# Reading a minibinder's interface with a fungal protein

The starting design is a 94-residue minibinder that lays one strand alongside a strand of its target, an Ig-like domain-containing protein from Agaricineae.

Target: MAGVANLFIRMRRLEESTVGKQDHTVISSGEPRTQPGVKEGCNTRDQVSVEWIDNFTCVGGVNVATLLRASRTALLERVFTLGANALLNEQWECTISGPKPVHNGAYKVQVRYLADATHSTAADPHKPVALDQAKGVPGLMTITKRGGY

Starting design: ENRYFIPFEGNRLTFFEFRGDDDGDFEPVLRLSVDIKDEEDVERFVRRLLRLAESLGKKSPRFRRAFRRFLRFLRKHGFDLDKFDLDDLLDDDQ

Here is the predicted structure of the unmutated complex.
């Protein structure tokens, strides 16, 4: 039990104190956005707030749009498992750290993808919101690790 | 090996999933949350977790343990769990 509580406290500290303490870049989608037609197709008030957090290690560059597509796909897979099929109020934040010589010039990239999961008759567009904000690091990205370490 | 935590604080139920890193720390992977206004909201959340359990919990003893703790917490606080089919999920004699 103490170990689980410590995880919760560490997660809160990471969310509250990451910005401004390290040499890193934060890119965000801005205000929440809902794809056209999704809200009009909703036939239930049942919503669950969801956040998917993806950690990538990248070399060569960082293609944020590609990482966002991968993260949104993973989020949507979990949303289907919950019995929902649609996302409202989507937004994301991407934090890029590095490159650092001790990491062989790798970038550490965290994607936070948030939405309200629900059910809608509208087809999902399979596309993250605000891709015009998805500016990364130039180069040919290779993802050497996804998740964990 | 992921870890799971289902706190109920104030009017808010949250499900956390964490993944371990090589330093022995855990990083968050998934957060699900709902604001609870009535017992129907709790019931819906439990049903969503049961669906997630079908996908994850049969292969994850840690998820099953966290979910059992959460269900015992609900029962202790007066929620009626008899209307759910929990036998397969709560069978931990294996």
């Amino acid at each position: 039990m103490a170990g689980v509580a410590n995880l919760f406290i560490r997660m809160r500290r990471l969310e509250e104190s990451t910005v401004g303490k390290q040499d890193h870049t934060v890119i965000s989608s801005g205000e929440p956005r809902t794809q056209p037609g999704v809200k009009e197709g909703c036939n239930t008030r049942d919503q669950v707030s969801v956040e998917w957090i993806d950690n990538f290690t990248c070399v060569g560059g960082v293609n944020v749009a590609t990482l966002l597509r991968a993260s949104r796909t993973a989020l949507l897979e979990r949303v289907f498992t919950l019995g929902a099929n649609a996302l409202l109020n989507e937004q994301w934040e991407c934090t890029i750290s590095g490159p650092k010589p001790v990491h062989n010039g790798a970038y550490k990239v965290q994607v936070r993808y948030l939405a309200d999961a629900t059910h809608s008759t509208a087809a999902d567009p399979h596309k993250p919101v605000a891709l015009d904000q998805a500016k990364g690091v130039p180069g040919l990205m290779t993802i050497t690790k996804r998740g964990g370490y | 090996e992921n870890r799971y935590f289902i706190p109920f604080e104030g009017n808010r139920l949250t499900f956390f999933e964490f993944r371990g890193d090589d330093d022995g720390d855990f990083e968050p992977v998934l957060r699900l949350s709902v604001d609870i206004k009535d017992e129907e909201d709790v019931e819906r959340f439990v049903r969503r977790l049961l669906r997630l359990a079908e996908s994850l919990g049969k292969k994850s003893p840690r998820f099953r343990r966290a979910f059992r703790r959460f269900l015992r917490f609900l029962r202790k606080h007066g929620f009626d769990l008899d209307k759910f089919d929990l036998d397969d999920l709560l069978d931990d004699d294996q």

The binder's third strand makes backbone hydrogen bonds with target Ser49, Glu51 and Ile53. Its first helix reaches target Asp46 and Leu82, while its phenylalanines cover the target helix around Phe8. Every structure and outcome here is a computed prediction, not a laboratory measurement. Each mutant is made from and compared with the reference, the best design so far.

## Arg48Met

Problem: Arg48, in the binder's first helix, forms a salt bridge with target Asp46 and hydrogen-bonds to the backbone of target Leu82. What does methionine do here?

Solution: The mutation is predicted to be beneficial and enters the reference. Met48 rests against target Val48 and the binder shifts, suggesting that nonpolar packing suits this spot better than charge.

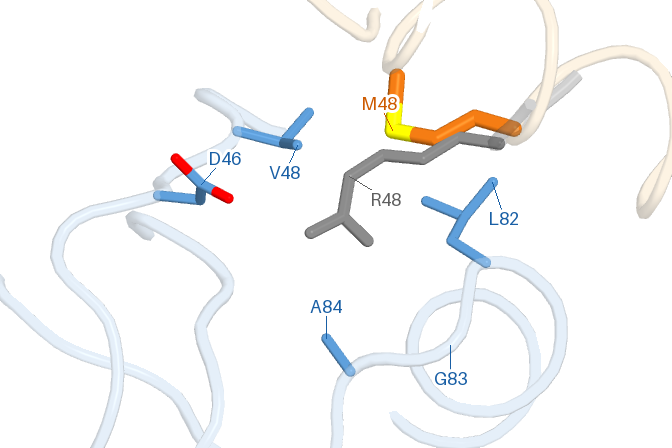
Arg48Met, with the old side chain gray, the new one orange, and target residues including Asp46, Val48 and Leu82 blue. Here and below, any dashes link polar atoms that lie close in one sampled model; a bond that most other predictions lack is treated as absent in the text.

## Val29Leu

Problem: Val29, in the binder's third strand, touches target Trp52 and pairs with the backbone of Ile53. How does the longer leucine fare?

Solution: Superior by the score, this mutant becomes the reference. Leu29 keeps the same partners, but the binder resettles, bringing its Phe5 and Phe16 against target Val4. The gain may come from that adjustment.

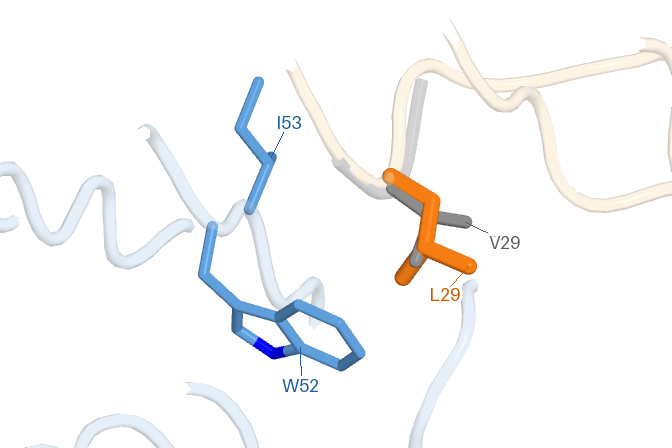
Val29Leu beside target Trp52 and Ile53, with the old binder overlaid on the new pose.

## Leu52Asn

Problem: The binder's helical Leu52 lies against target Arg78. What follows from making it asparagine?

Solution: The mutation is predicted to be strongly deleterious. Asn52 hydrogen-bonds to Arg78 and touches target Leu82, but this probably cannot repay the cost of stripping water from an amide and giving up leucine's nonpolar surface.

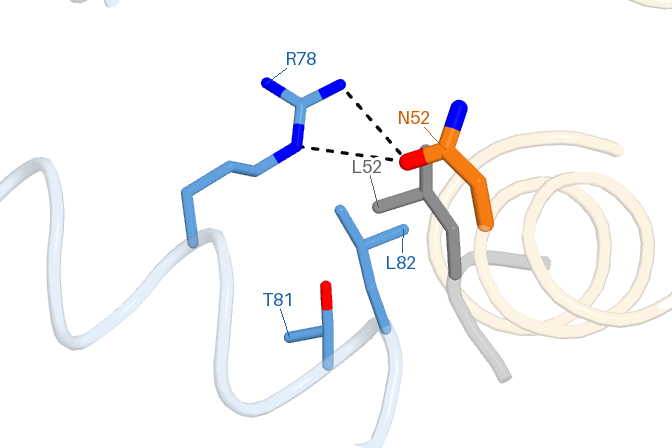
Leu52Asn with target Arg78, Thr81 and Leu82.

## Ser33Tyr

Problem: Binder Ser33 pairs, backbone to backbone, with target Ser49. Does a tyrosine ring make a difference?

Solution: The mutant is inferior by the score. Tyr33 keeps the pairing and leans on Ser49, yet binder Phe16 and Phe18 lose contacts with the target's first helix. The large ring may disturb how the binder sits.

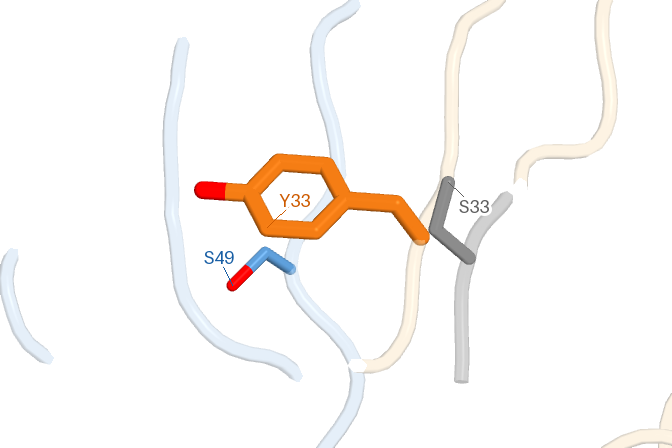
Ser33Tyr next to target Ser49.

## Leu32Met/Arg44Phe

Problem: The binder's strand residue Leu32 touches target Val48, Val50 and Leu82, and its helical Arg44 forms a salt bridge with Asp46. What happens with methionine and phenylalanine, respectively?

Solution: The pair is predicted to be beneficial, and both are carried forward. Met32 retains Val50 and Leu82, while Phe44 spreads over target Asp46, Gln47 and Val48. That broader packing may help, though neither mutation can be credited alone.

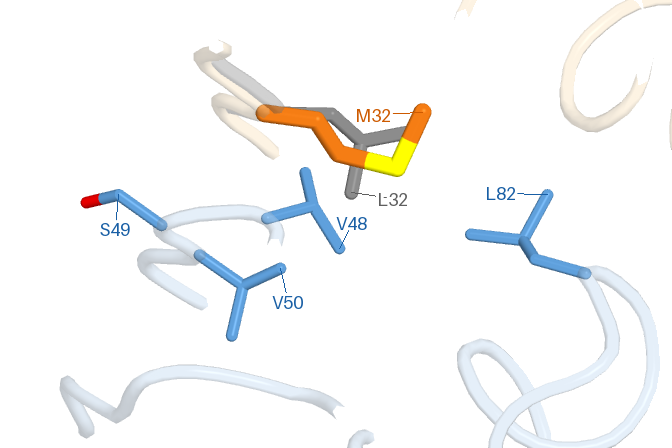
Leu32Met among target Val48, Ser49, Val50 and Leu82.

## Leu29Glu/Val34Asn

Problem: On the binder's third strand, Leu29 meets target Trp52 and Val34 meets target Val48. What if they become glutamate and asparagine?

Solution: By the score, the result is far inferior. Both contacts persist and Asn34 hydrogen-bonds to the backbone of target Gln47, but packing around target Phe8 thins. Polar groups probably suit these nonpolar partners poorly, although either mutation could be responsible.

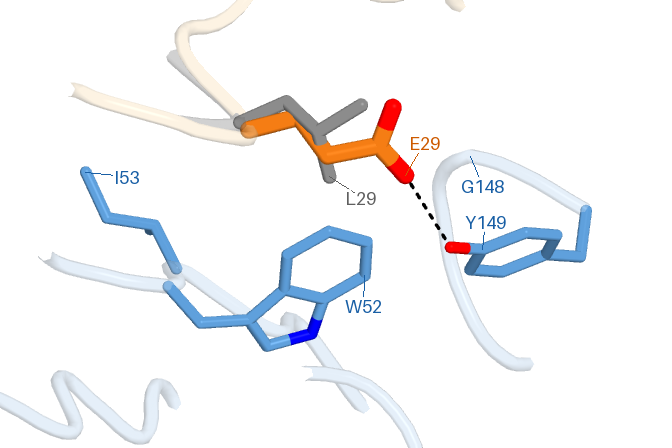
Leu29Glu with target Trp52, Ile53, Gly148 and Tyr149.

## Glu17Ile/Phe26Leu

Problem: Glu17, on the binder's second strand, forms a salt bridge with target Arg78, while binder Phe26 grazes target Met11. How do isoleucine and leucine compare?

Solution: Together they are predicted to be strongly deleterious. Ile17 hardly reaches Arg78, and Leu26 still only brushes Met11. The lost salt bridge is the likeliest cause, but the pair does not isolate it.

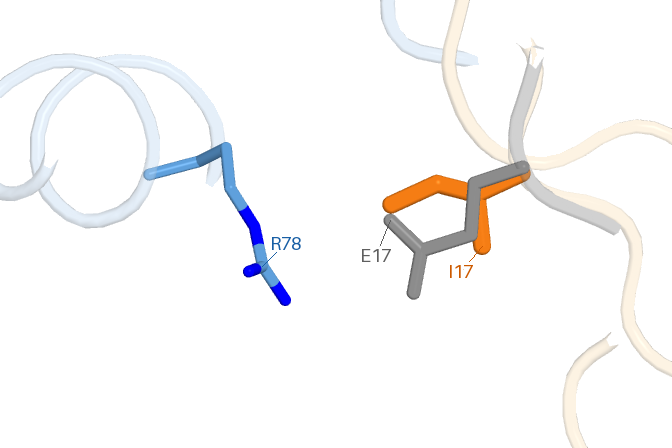
Glu17Ile opposite target Arg78.

## Ser33Tyr/Phe44Lys

Problem: Binder Ser33 pairs with target Ser49, and binder Phe44 covers target Asp46 through Val48. What does tyrosine at 33 do alongside lysine at 44?

Solution: This mutant is far inferior by the score. Tyr33 again leans on Ser49, and Lys44 bridges to Asp46 but leaves Gln47 and Val48. Tyrosine alone already costs something, and the lost ring may add to that.

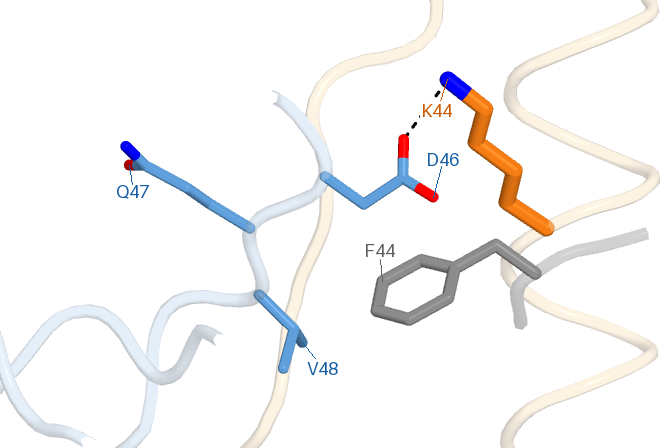
Phe44Lys beside target Asp46, Gln47 and Val48.

## Phe26Trp/Phe44Leu

Problem: Binder Phe26 just reaches target Met11, while Phe44 lies across target Asp46 through Val48. What if the first grows to tryptophan and the second shrinks to leucine?

Solution: The combination is predicted to be neutral, so the reference stands. Trp26 finds target Leu7, and Leu44 holds Asp46 and Val48, perhaps preserving the packing that matters.

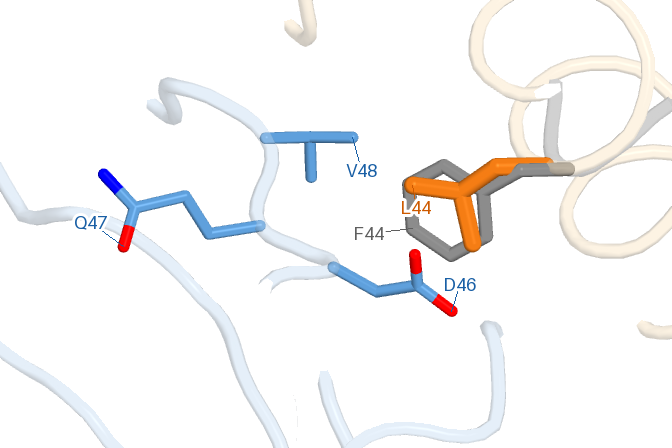
Phe44Leu with target Asp46, Gln47 and Val48.

## Asp21Asn

Problem: Asp21, on the binder's second strand, has no consistent target partner. Does removing its charge matter?

Solution: The score is essentially unchanged, and aspartate stays. Asn21 makes no lasting contact either, which probably explains the indifference.

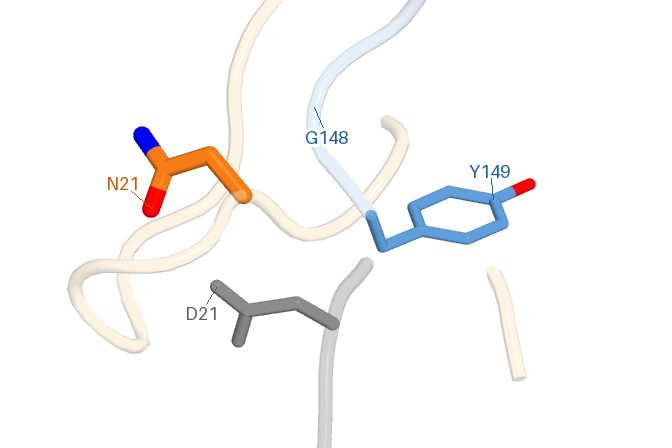
Asp21Asn with target Gly148 and Tyr149, the old binder superimposed on the new pose.

## Arg31Lys/Ser33His

Problem: Binder Arg31 touches target Phe8, hydrogen-bonds to Ser49 and forms a salt bridge with Glu51; binder Ser33 pairs with Ser49. What do lysine and histidine bring?

Solution: They are predicted to be neutral and are not kept. Lys31 retains only its backbone bond to Glu51, while His33 keeps the pairing and rests on Ser49. A new salt bridge from binder Asp22 to target Lys145 may offset losses, or arginine's contacts may matter little.

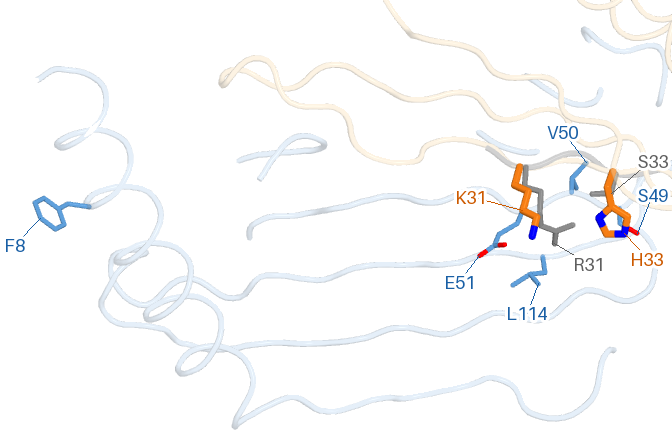
Arg31Lys/Ser33His near target Phe8, Ser49 and Glu51.

## Phe44Leu

Problem: Binder Phe44 contacts target Asp46, Gln47 and Val48. How does leucine fare on its own?

Solution: It is about level by the score, and phenylalanine remains. Leu44 gives up Gln47 but keeps Asp46 and Val48, so an aromatic ring appears unnecessary.

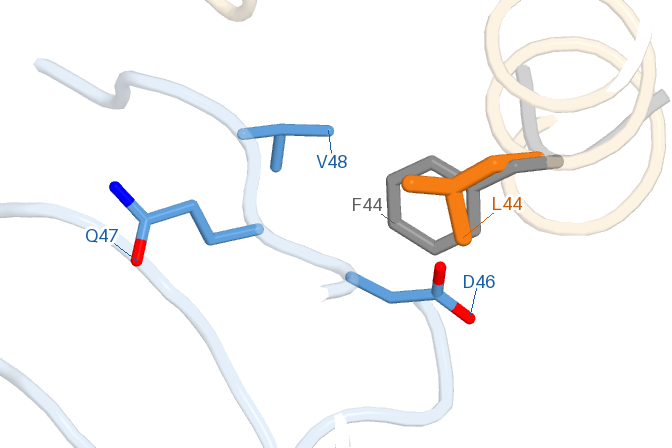
Phe44Leu against target Asp46, Gln47 and Val48.

## Arg31Trp

Problem: The side chain of binder Arg31 reaches target Phe8, Ser49 and Glu51. What is the effect of tryptophan?

Solution: The mutation is predicted to be deleterious. Trp31 keeps the backbone bond and packing with Glu51 but loses the salt bridge and the other partners. A bulky, uncharged ring may fit poorly beside this acidic residue.

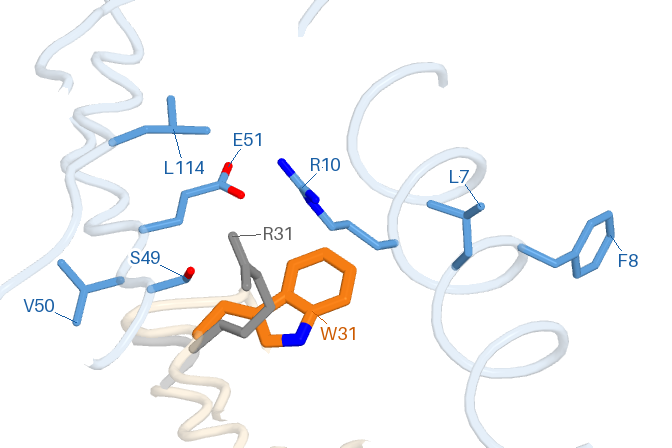
Arg31Trp among target residues including Phe8, Ser49 and Glu51.

## Phe44Arg/Leu52Gln

Problem: In the binder's first helix, Phe44 covers target Asp46 through Val48 and Leu52 meets target Arg78. What comes of arginine and glutamine?

Solution: The pair is inferior by the score. Arg44 bridges to Asp46 and hydrogen-bonds to the Gln47 backbone but leaves Val48; Gln52 exchanges Arg78 for target Leu82. Lost nonpolar packing at either position could explain it.

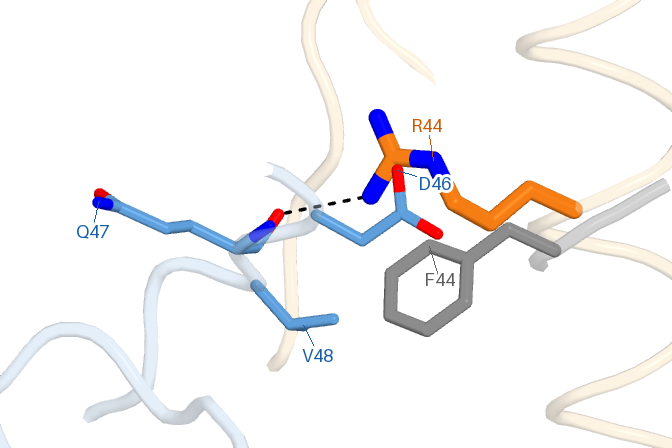
Phe44Arg beside target Asp46, Gln47 and Val48.

## Arg31Lys

Problem: Binder Arg31 engages target Phe8, Ser49 and Glu51. What does lysine do alone?

Solution: It is predicted to be neutral, leaving the reference in place. Lys31 keeps Phe8 and the backbone bond to Glu51, so the salt bridge and the Ser49 hydrogen bond seem dispensable.

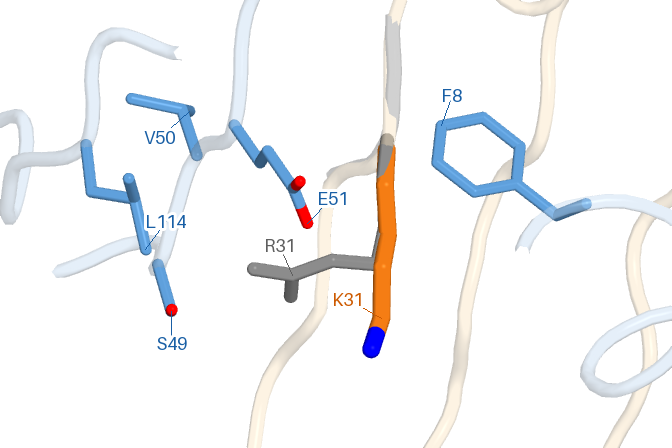
Arg31Lys with target Phe8, Ser49 and Glu51.

## What the target wants

The best design is Val29Leu/Leu32Met/Arg44Phe/Arg48Met, far superior to the start by the score, with a confidently predicted interface.

Final design: ENRYFIPFEGNRLTFFEFRGDDDGDFEPLLRMSVDIKDEEDVEFFVRMLLRLAESLGKKSPRFRRAFRRFLRFLRKHGFDLDKFDLDDLLDDDQ

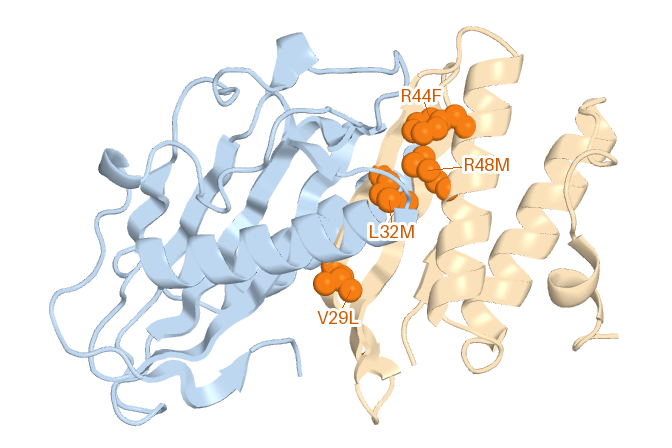
The final complex, with the target pale blue, the binder pale orange and the mutated side chains as orange spheres.

The predictions favor a binder strand whose positions 29, 31 and 33 pair with the backbone of target Ile53, Glu51 and Ser49, supported by nonpolar side chains. These include leucine at 29 against target Trp52, methionine at 48 and phenylalanine or leucine at 44 over target Val48, and leucine at 52 against target Arg78. Methionine fits at 32, though its own contribution is unknown. Binder Phe16 and Phe18 cover the target's first helix, and binder Glu17 probably earns its place through Arg78.

Position 31 accepts arginine or lysine, both flexible and positive. The predictions disfavor tryptophan there, tyrosine at 33 and asparagine at 52, and, on evidence from paired mutations only, polar residues at 29, 34 and 44. On this surface, a new hydrogen bond or salt bridge appears to be a poor trade for nonpolar packing.